A leucine near the tip of a helix, on a face otherwise rich in arginine, marks this site on phospholipase A2 from an unclassified Deinococcus.

The target sequence: MAVVKRLGWGTPEAFAAARPRLEPLWPALDWENNGCSTPQGLGLGYRDDFAPACVVHDFAYHNLRVLEPTAANRRASDEAFRVNLRAICARKALAARPACLSAAEAYYRAVRVRGHTRFAPGT

The starting binder, a 70-residue minibinder with three helices: LKEKLKKDFKKMFPNRESLEKELAYLQTILKIMEKEDEDDDDFGENDEFFKETIDLVKISIDALKEILAA

Structure prediction before any mutation:
């Protein structure tokens, strides 16, 4: 449980660094991801940039929905996602950030609106 | 911040057409974001980040308008 929250609510960099060591030790956890799809109004480069954040968010959703399926855990997963998306945008040139951050908010809002069907269907 | 944005917009969008396209895009985004301000996602803790993003978009629109007016 602590491993799922530590990785799923952490950064994409921490997730990537830990995965080679932890995935063999915890093979029962769900390490699959769906990536990012359908960025609203952005160029192709922003979708690829957000993929690392989507991987972490998928990990949190896929495992917490089985191990501890609470609205608070979904919210915490979504808030970590938002932070990770914003961090990705912060690495971009200043002129690229307004569009990037707007897309980040759209991705965040999409998971807030639709994520309950992936996390706890029917609740 | 606005002056830094103007410098960087000129570097990233070197022709007038690309600047105009970015301006139009950000104006559309602002309208969408201001309408979505009323969604249930604003309970708890998320308004500050959303408002910061809106403010940056507004400043960026002003910066682009100043470049195009010059």
């Amino acid at each position: 449980m602590a491993v799922v929250k530590r990785l799923g609510w952490g950064t994409p960099e921490a997730f990537a660094a830990a995965r080679p060591r932890l995935e063999p030790l915890w093979p029962a956890l769900d390490w699959e991801n769906n990536g990012c799809s359908t960025p609203q109004g952005l160029g192709l480069g922003y979708r690829d940039d957000f993929a690392p954040a989507c991987v972490v968010h998928d990990f949190a959703y896929h495992n917490l929905r089985v191990l501890e399926p609470t609205a608070a855990n979904r919210r915490a997963s979504d808030e970590a996602f938002r932070v990770n998306l914003r961090a990705i945008c912060a690495r971009k040139a200043l002129a690229a950030r307004p569009a990037c951050l707007s897309a980040a908010e759209a991705y965040y809002r999409a998971v807030r609106v639709r994520g309950h069907t992936r996390f706890a269907p029917g609740t | 911040l606005k002056e830094k944005l103007k410098k960087d917009f000129k570097k990233m969008f070197p022709n007038r057409e690309s600047l105009e396209k970015e301006l139009a895009y950000l104006q559309t985004i602002l309208k969408i974001m201001e309408k979505e301000d009323e969604d249930d996602d604003d309970f708890g803790e998320n308004d500050e980040f959303f408002k910061e993003t809106i403010d940056l978009v507004k400043i960026s629109i002003d910066a682009l308008k100043e470049i195009l007016a010059a």

Every structure here is a model, and every gain, loss or tie is computed rather than measured. Each candidate is made from the current lead and compared with it. Edited residues belong to the binder, and the residues they touch belong to the target.

Q: Met12, in the first helix, rests on Ala95 and Ala96, while Ser60, in the third, meets Pro98. What happens with M12I and S60W?

A: A large predicted loss, with no reliable placement of the binder. Tryptophan may be too bulky beside Pro98, though the branched isoleucine could also be responsible.

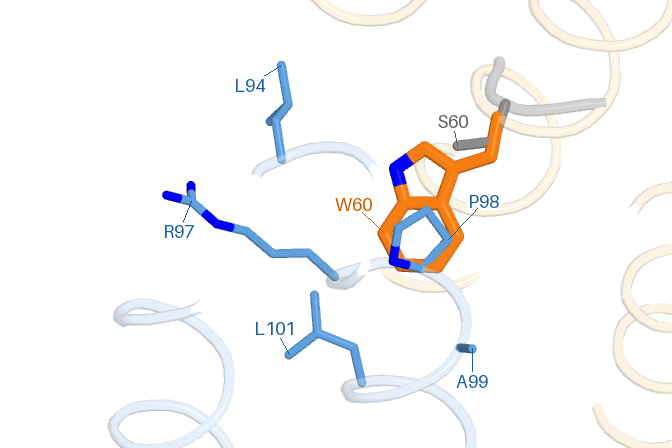
S60W, laid onto the earlier pose near Arg97, Pro98 and Leu101, with the old side chain gray, the new one orange and target residues blue. In every panel, a dashed line is a polar contact in that particular model; the text follows the consensus of the predictions, so the two can differ.

Q: Leu5 lies against Leu94, and Asp41, in a loop, forms a salt bridge with Arg109. How do L5I and D41G fare?

A: They are expected to hurt badly, and the binding pose becomes uncertain. Glycine removes a charge and may loosen the loop, while isoleucine reshapes a hydrophobic contact.

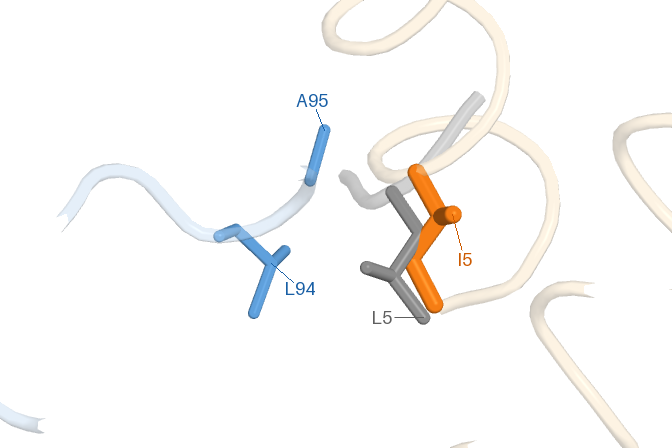
L5I beside Leu94 and Ala95.

Q: Phe13, in a loop, grazes Ala95, and Tyr25, in the second helix, sits on Ala99. What about F13Y with Y25L?

A: No real change is predicted, so the current lead stays. Tyr13 makes no lasting contact and Leu25 only brushes Ala99, which the binder's Leu26 now covers. The ring at position 25 seems dispensable.

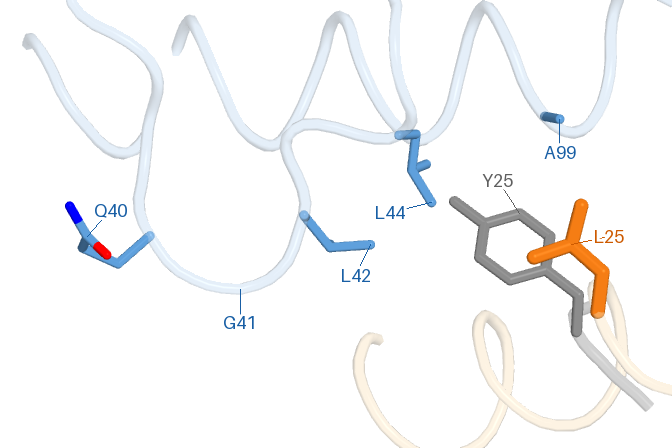
Y25L near Leu42, Leu44 and Ala99.

Q: Leu5 touches Leu94, Asp8 hydrogen-bonds to the backbone of Leu94 and Ala95, and Ile29 meets Ser102. What comes of L5K, D8E and I29R?

A: The predicted loss is large, and no dependable pose emerges. Two hydrophobic contacts become charged, and the longer glutamate may overshoot the backbone; any of these could matter.

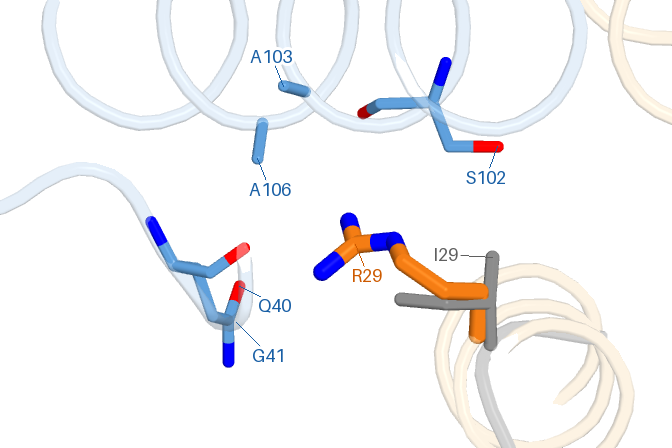
I29R, laid onto the earlier pose near Ser102, Ala103 and Ala106.

Q: Asp8 holds that same backbone, and Phe49, in the third helix, lies against Arg82 and Arg86. What do D8S and F49Y do?

A: They are expected to help, and this candidate becomes the current lead. Ser8 keeps the hydrogen bond to Ala95, and Tyr49 stays on both arginines, whose flat charged groups suit aromatic rings. The binder's loop contacts also shift: Phe43 reaches Arg112 and Asp47 pairs with Arg82, while Asp39 loses its bridge to Arg109. Neither edit can claim the gain alone.

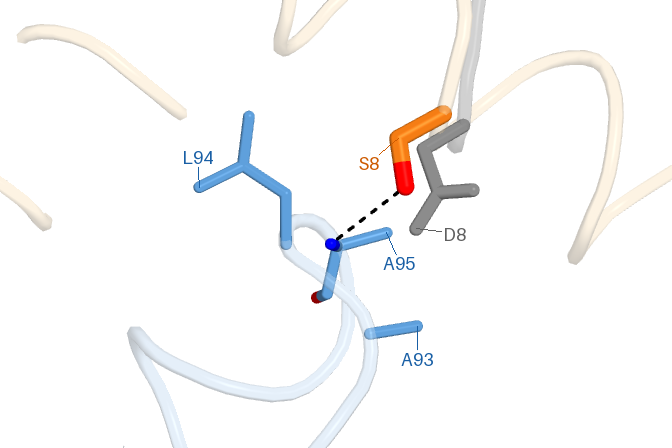
D8S beside Ala93, Leu94 and Ala95.

Q: Glu36 now just skims Arg109, Asp42 in the loop has no regular partner, and Phe50 rests on Glu105. Where do E36A, D42E and F50W take us?

A: To a large predicted gain, and all three are carried forward. Ala36 stays marginal, Glu42 forms a salt bridge with Arg75, and Trp50 remains on Glu105. Glutamate's extra reach and tryptophan's broader ring are both plausible contributors.

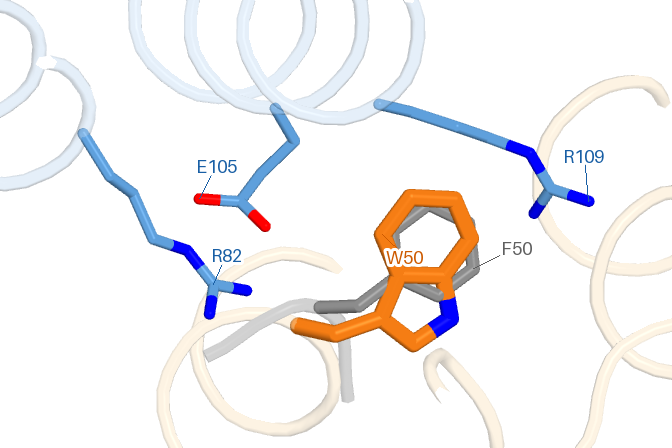
F50W among Arg82, Glu105 and Arg109.

Q: The loop's Phe43 nestles against Tyr108, Arg109 and Arg112, and Tyr49 covers Arg82 and Arg86. What follows from F43Y and Y49E?

A: A large predicted loss. Glu49 gains a salt bridge with Arg82, but the binder's Glu52 loses its own with Arg86, and Tyr43 hardly reaches Arg109 and Arg112. The new charge pair apparently cannot make up for the lost aromatic packing.

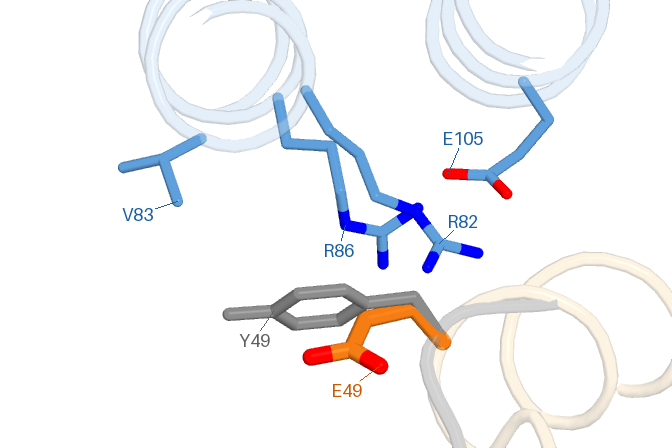
Y49E near Arg82, Val83 and Arg86.

Q: Leu26 covers Pro98 and Ala99, Phe43 meets Tyr108, Arg109 and Arg112, and Leu56 lies on Arg97 and Pro98. How about L26V, F43Y and L56I?

A: This set is expected to hurt a great deal. Val26 loses touch with the target, Ile56 only grazes Leu101, and Tyr43 shifts to Arg112 and Val113. Side chains that branch near the backbone may fail to reach Pro98 as the leucines do.

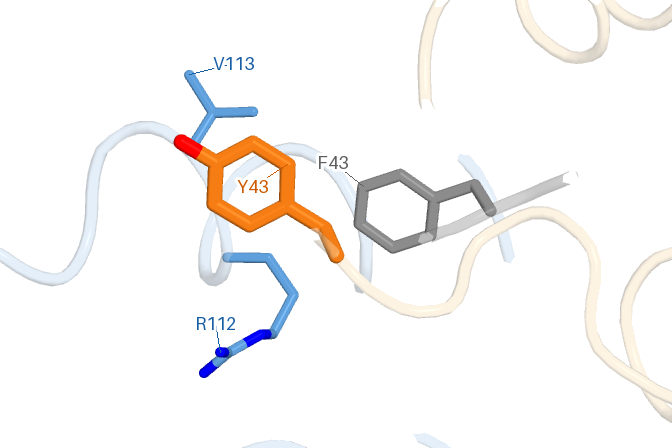
F43Y near Arg112 and Val113, with the old binder laid onto the new pose.

Q: Ser8 bonds to the Ala95 backbone. Thr53 hydrogen-bonds to Arg86 and fits against Leu101, Ser102 and Glu105. What is the effect of S8M and T53Y?

A: The predicted loss is large, and the binder cannot be placed with confidence. Methionine lacks serine's hydroxyl, and tyrosine probably crowds the snug space around threonine.

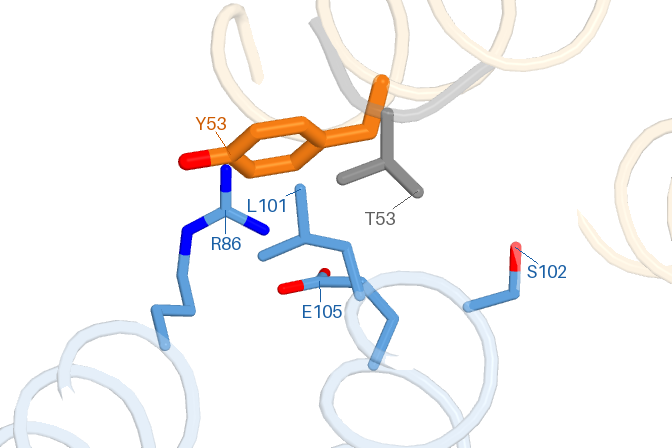
T53Y, laid onto the earlier pose among Arg86, Leu101, Ser102 and Glu105.

Q: Phe9 rests on Ala95, while the second helix's Glu22 and Ala36 brush Ala95 and Arg109 respectively. What do F9W, E22M and A36L bring?

A: A predicted loss. Trp9 hydrogen-bonds to the Ala95 backbone, Met22 meets Ala99, and Leu36 reaches Ala106 and Arg109. However, the binder's Glu52 and Thr53 both lose their bonds to Arg86, so the new contacts may come at the third helix's expense.

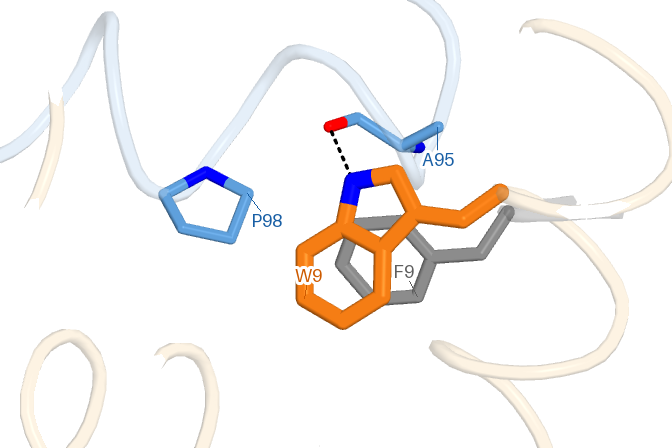
F9W beside Ala95 and Pro98.

Q: Leu5 and Phe9 sit on Leu94 and Ala95 respectively. How does the first helix take L5W and F9Y?

A: The pair is expected to hurt substantially. Trp5 spans Leu94 and Pro98, and Tyr9 keeps Ala95, but the binder's Ser8 slips off Leu94 and its Ile29 off Ala99. Added bulk may disturb the seating of both helices.

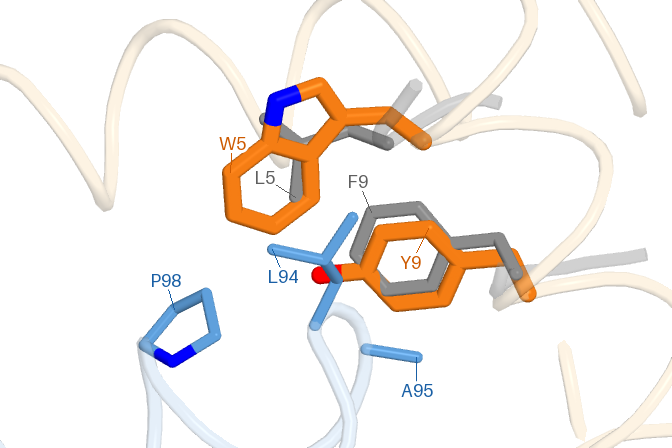
L5W and F9Y near Leu94, Ala95 and Pro98.

Q: Asp40, in the loop, lightly touches Arg109, and Val57, in the third helix, skims Pro98 and Ser102. What of D40A and V57I?

A: A large predicted loss. Ile57 settles on Pro98, Ala40 stays peripheral, and the binder's Ser8 leaves Leu94. Removing an acid near arginines may cost something, but the contacts hardly explain so big a drop.

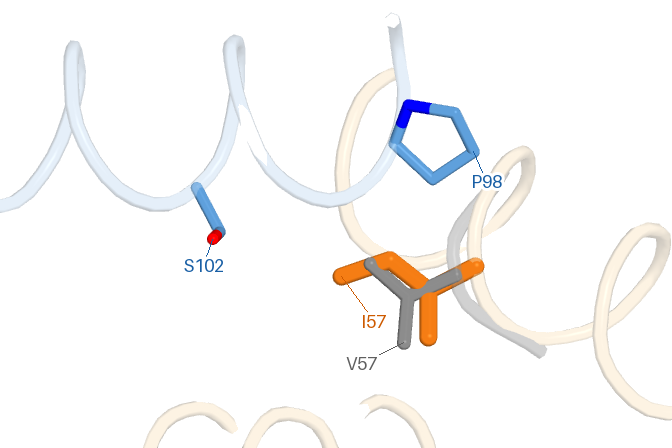
V57I beside Pro98 and Ser102.

Q: Lys4, in the first helix, grazes Leu94, and Trp50 lies on Glu105. What happens with K4E and W50F?

A: They are expected to hurt considerably, although both positions keep the same partners. The smaller ring may cover less surface, but the contacts do not distinguish that from an effect of the charge reversal.

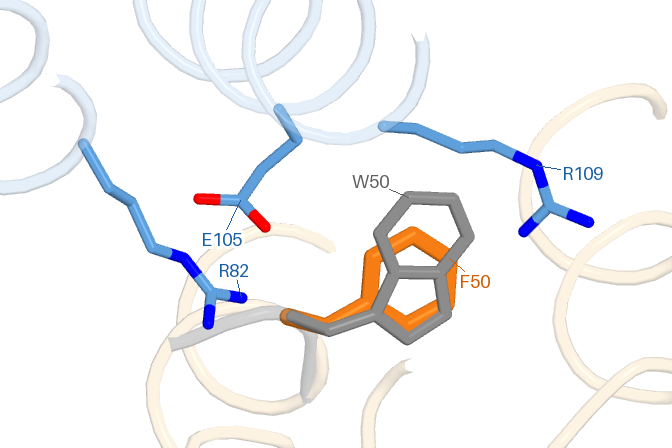
W50F among Arg82, Glu105 and Arg109.

Q: Phe9 touches Ala95, and Tyr49 lies across Arg82 and Arg86. How do F9K and Y49F turn out?

A: As a large predicted loss, with no trustworthy pose. The starting binder docks with Phe49, so a charge at hydrophobic position 9 is the likelier cause, though it is not tested alone.

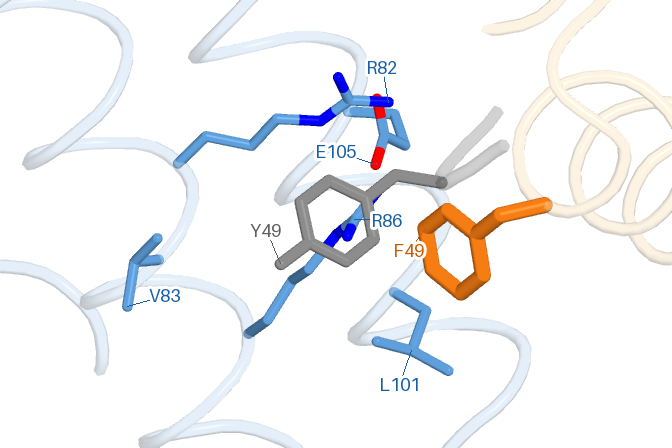
Y49F near Arg82, Arg86 and Glu105.

Q: Lys4 brushes Leu94, Tyr49 meets Arg82 and Arg86, and Trp50 meets Glu105. What results from K4R, Y49E and W50M?

A: The predicted loss is large. Arg4 settles against Leu94, Glu49 bridges to Arg82 and Met50 stays on Glu105, while the binder's Thr53 leaves Ser102. Giving up two neighboring rings probably outweighs the new contacts.

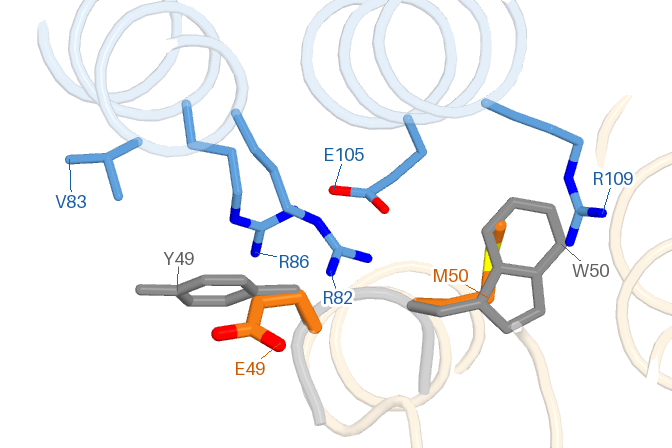
Y49E and W50M near Arg82, Arg86, Glu105 and Arg109.

Q: Lys4 is at the edge of Leu94, and Tyr25 rests on Ala99. What do K4R and Y25K do together?

A: They are expected to help, and both join the current lead. Arg4 lies against Leu94, while Lys25 only grazes Tyr46 and Ala99. Arginine may cover the leucine better, and position 25 again seems to need no ring, but the credit cannot be divided.

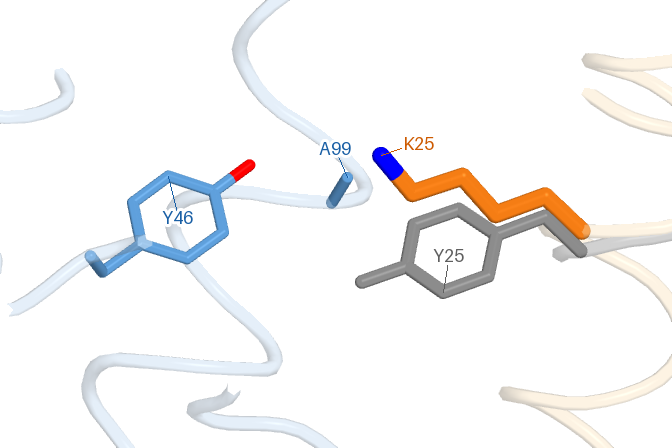
Y25K near Tyr46 and Ala99.

This last candidate is the best overall, a large predicted gain over the start with a confidently modelled interface. It carries K4R, D8S, Y25K, E36A, D42E, F49Y and F50W.

The final sequence: LKERLKKSFKKMFPNRESLEKELAKLQTILKIMEKADEDDDEFGENDEYWKETIDLVKISIDALKEILAA

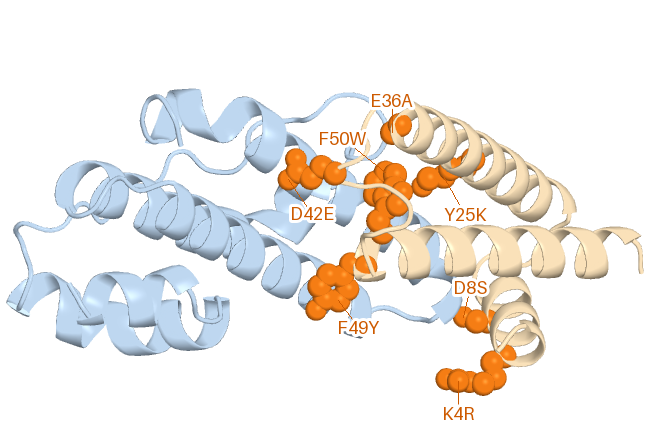
The final complex, with the target pale blue, the binder pale orange and the side chains that differ from the start as orange spheres.

What does this target want? Over its stretch from Leu94 to Ala99, the predictions favor closely fitted hydrophobic side chains: the binder's Leu5, Phe9, Met12, Leu26, Ile29 and Leu56, with Arg4 alongside and a small Ser8 bonding to the target's backbone. Along the arginine-rich face they favor the binder's Phe43, Tyr49 and Trp50, plus a compact Thr53. Binder acids at positions 40, 42, 47 and 52 pair with the target's Arg109, Arg75 and Arg112, Arg82, and Arg86 respectively.

Since the edits come in groups, the cautions are inferences too. The predictions disfavor charges at binder positions 5, 9 and 29, extra bulk at 5, 8, 9, 53 and 60, tyrosine at 43, and giving up the rings at 49 and 50, even in exchange for a salt bridge.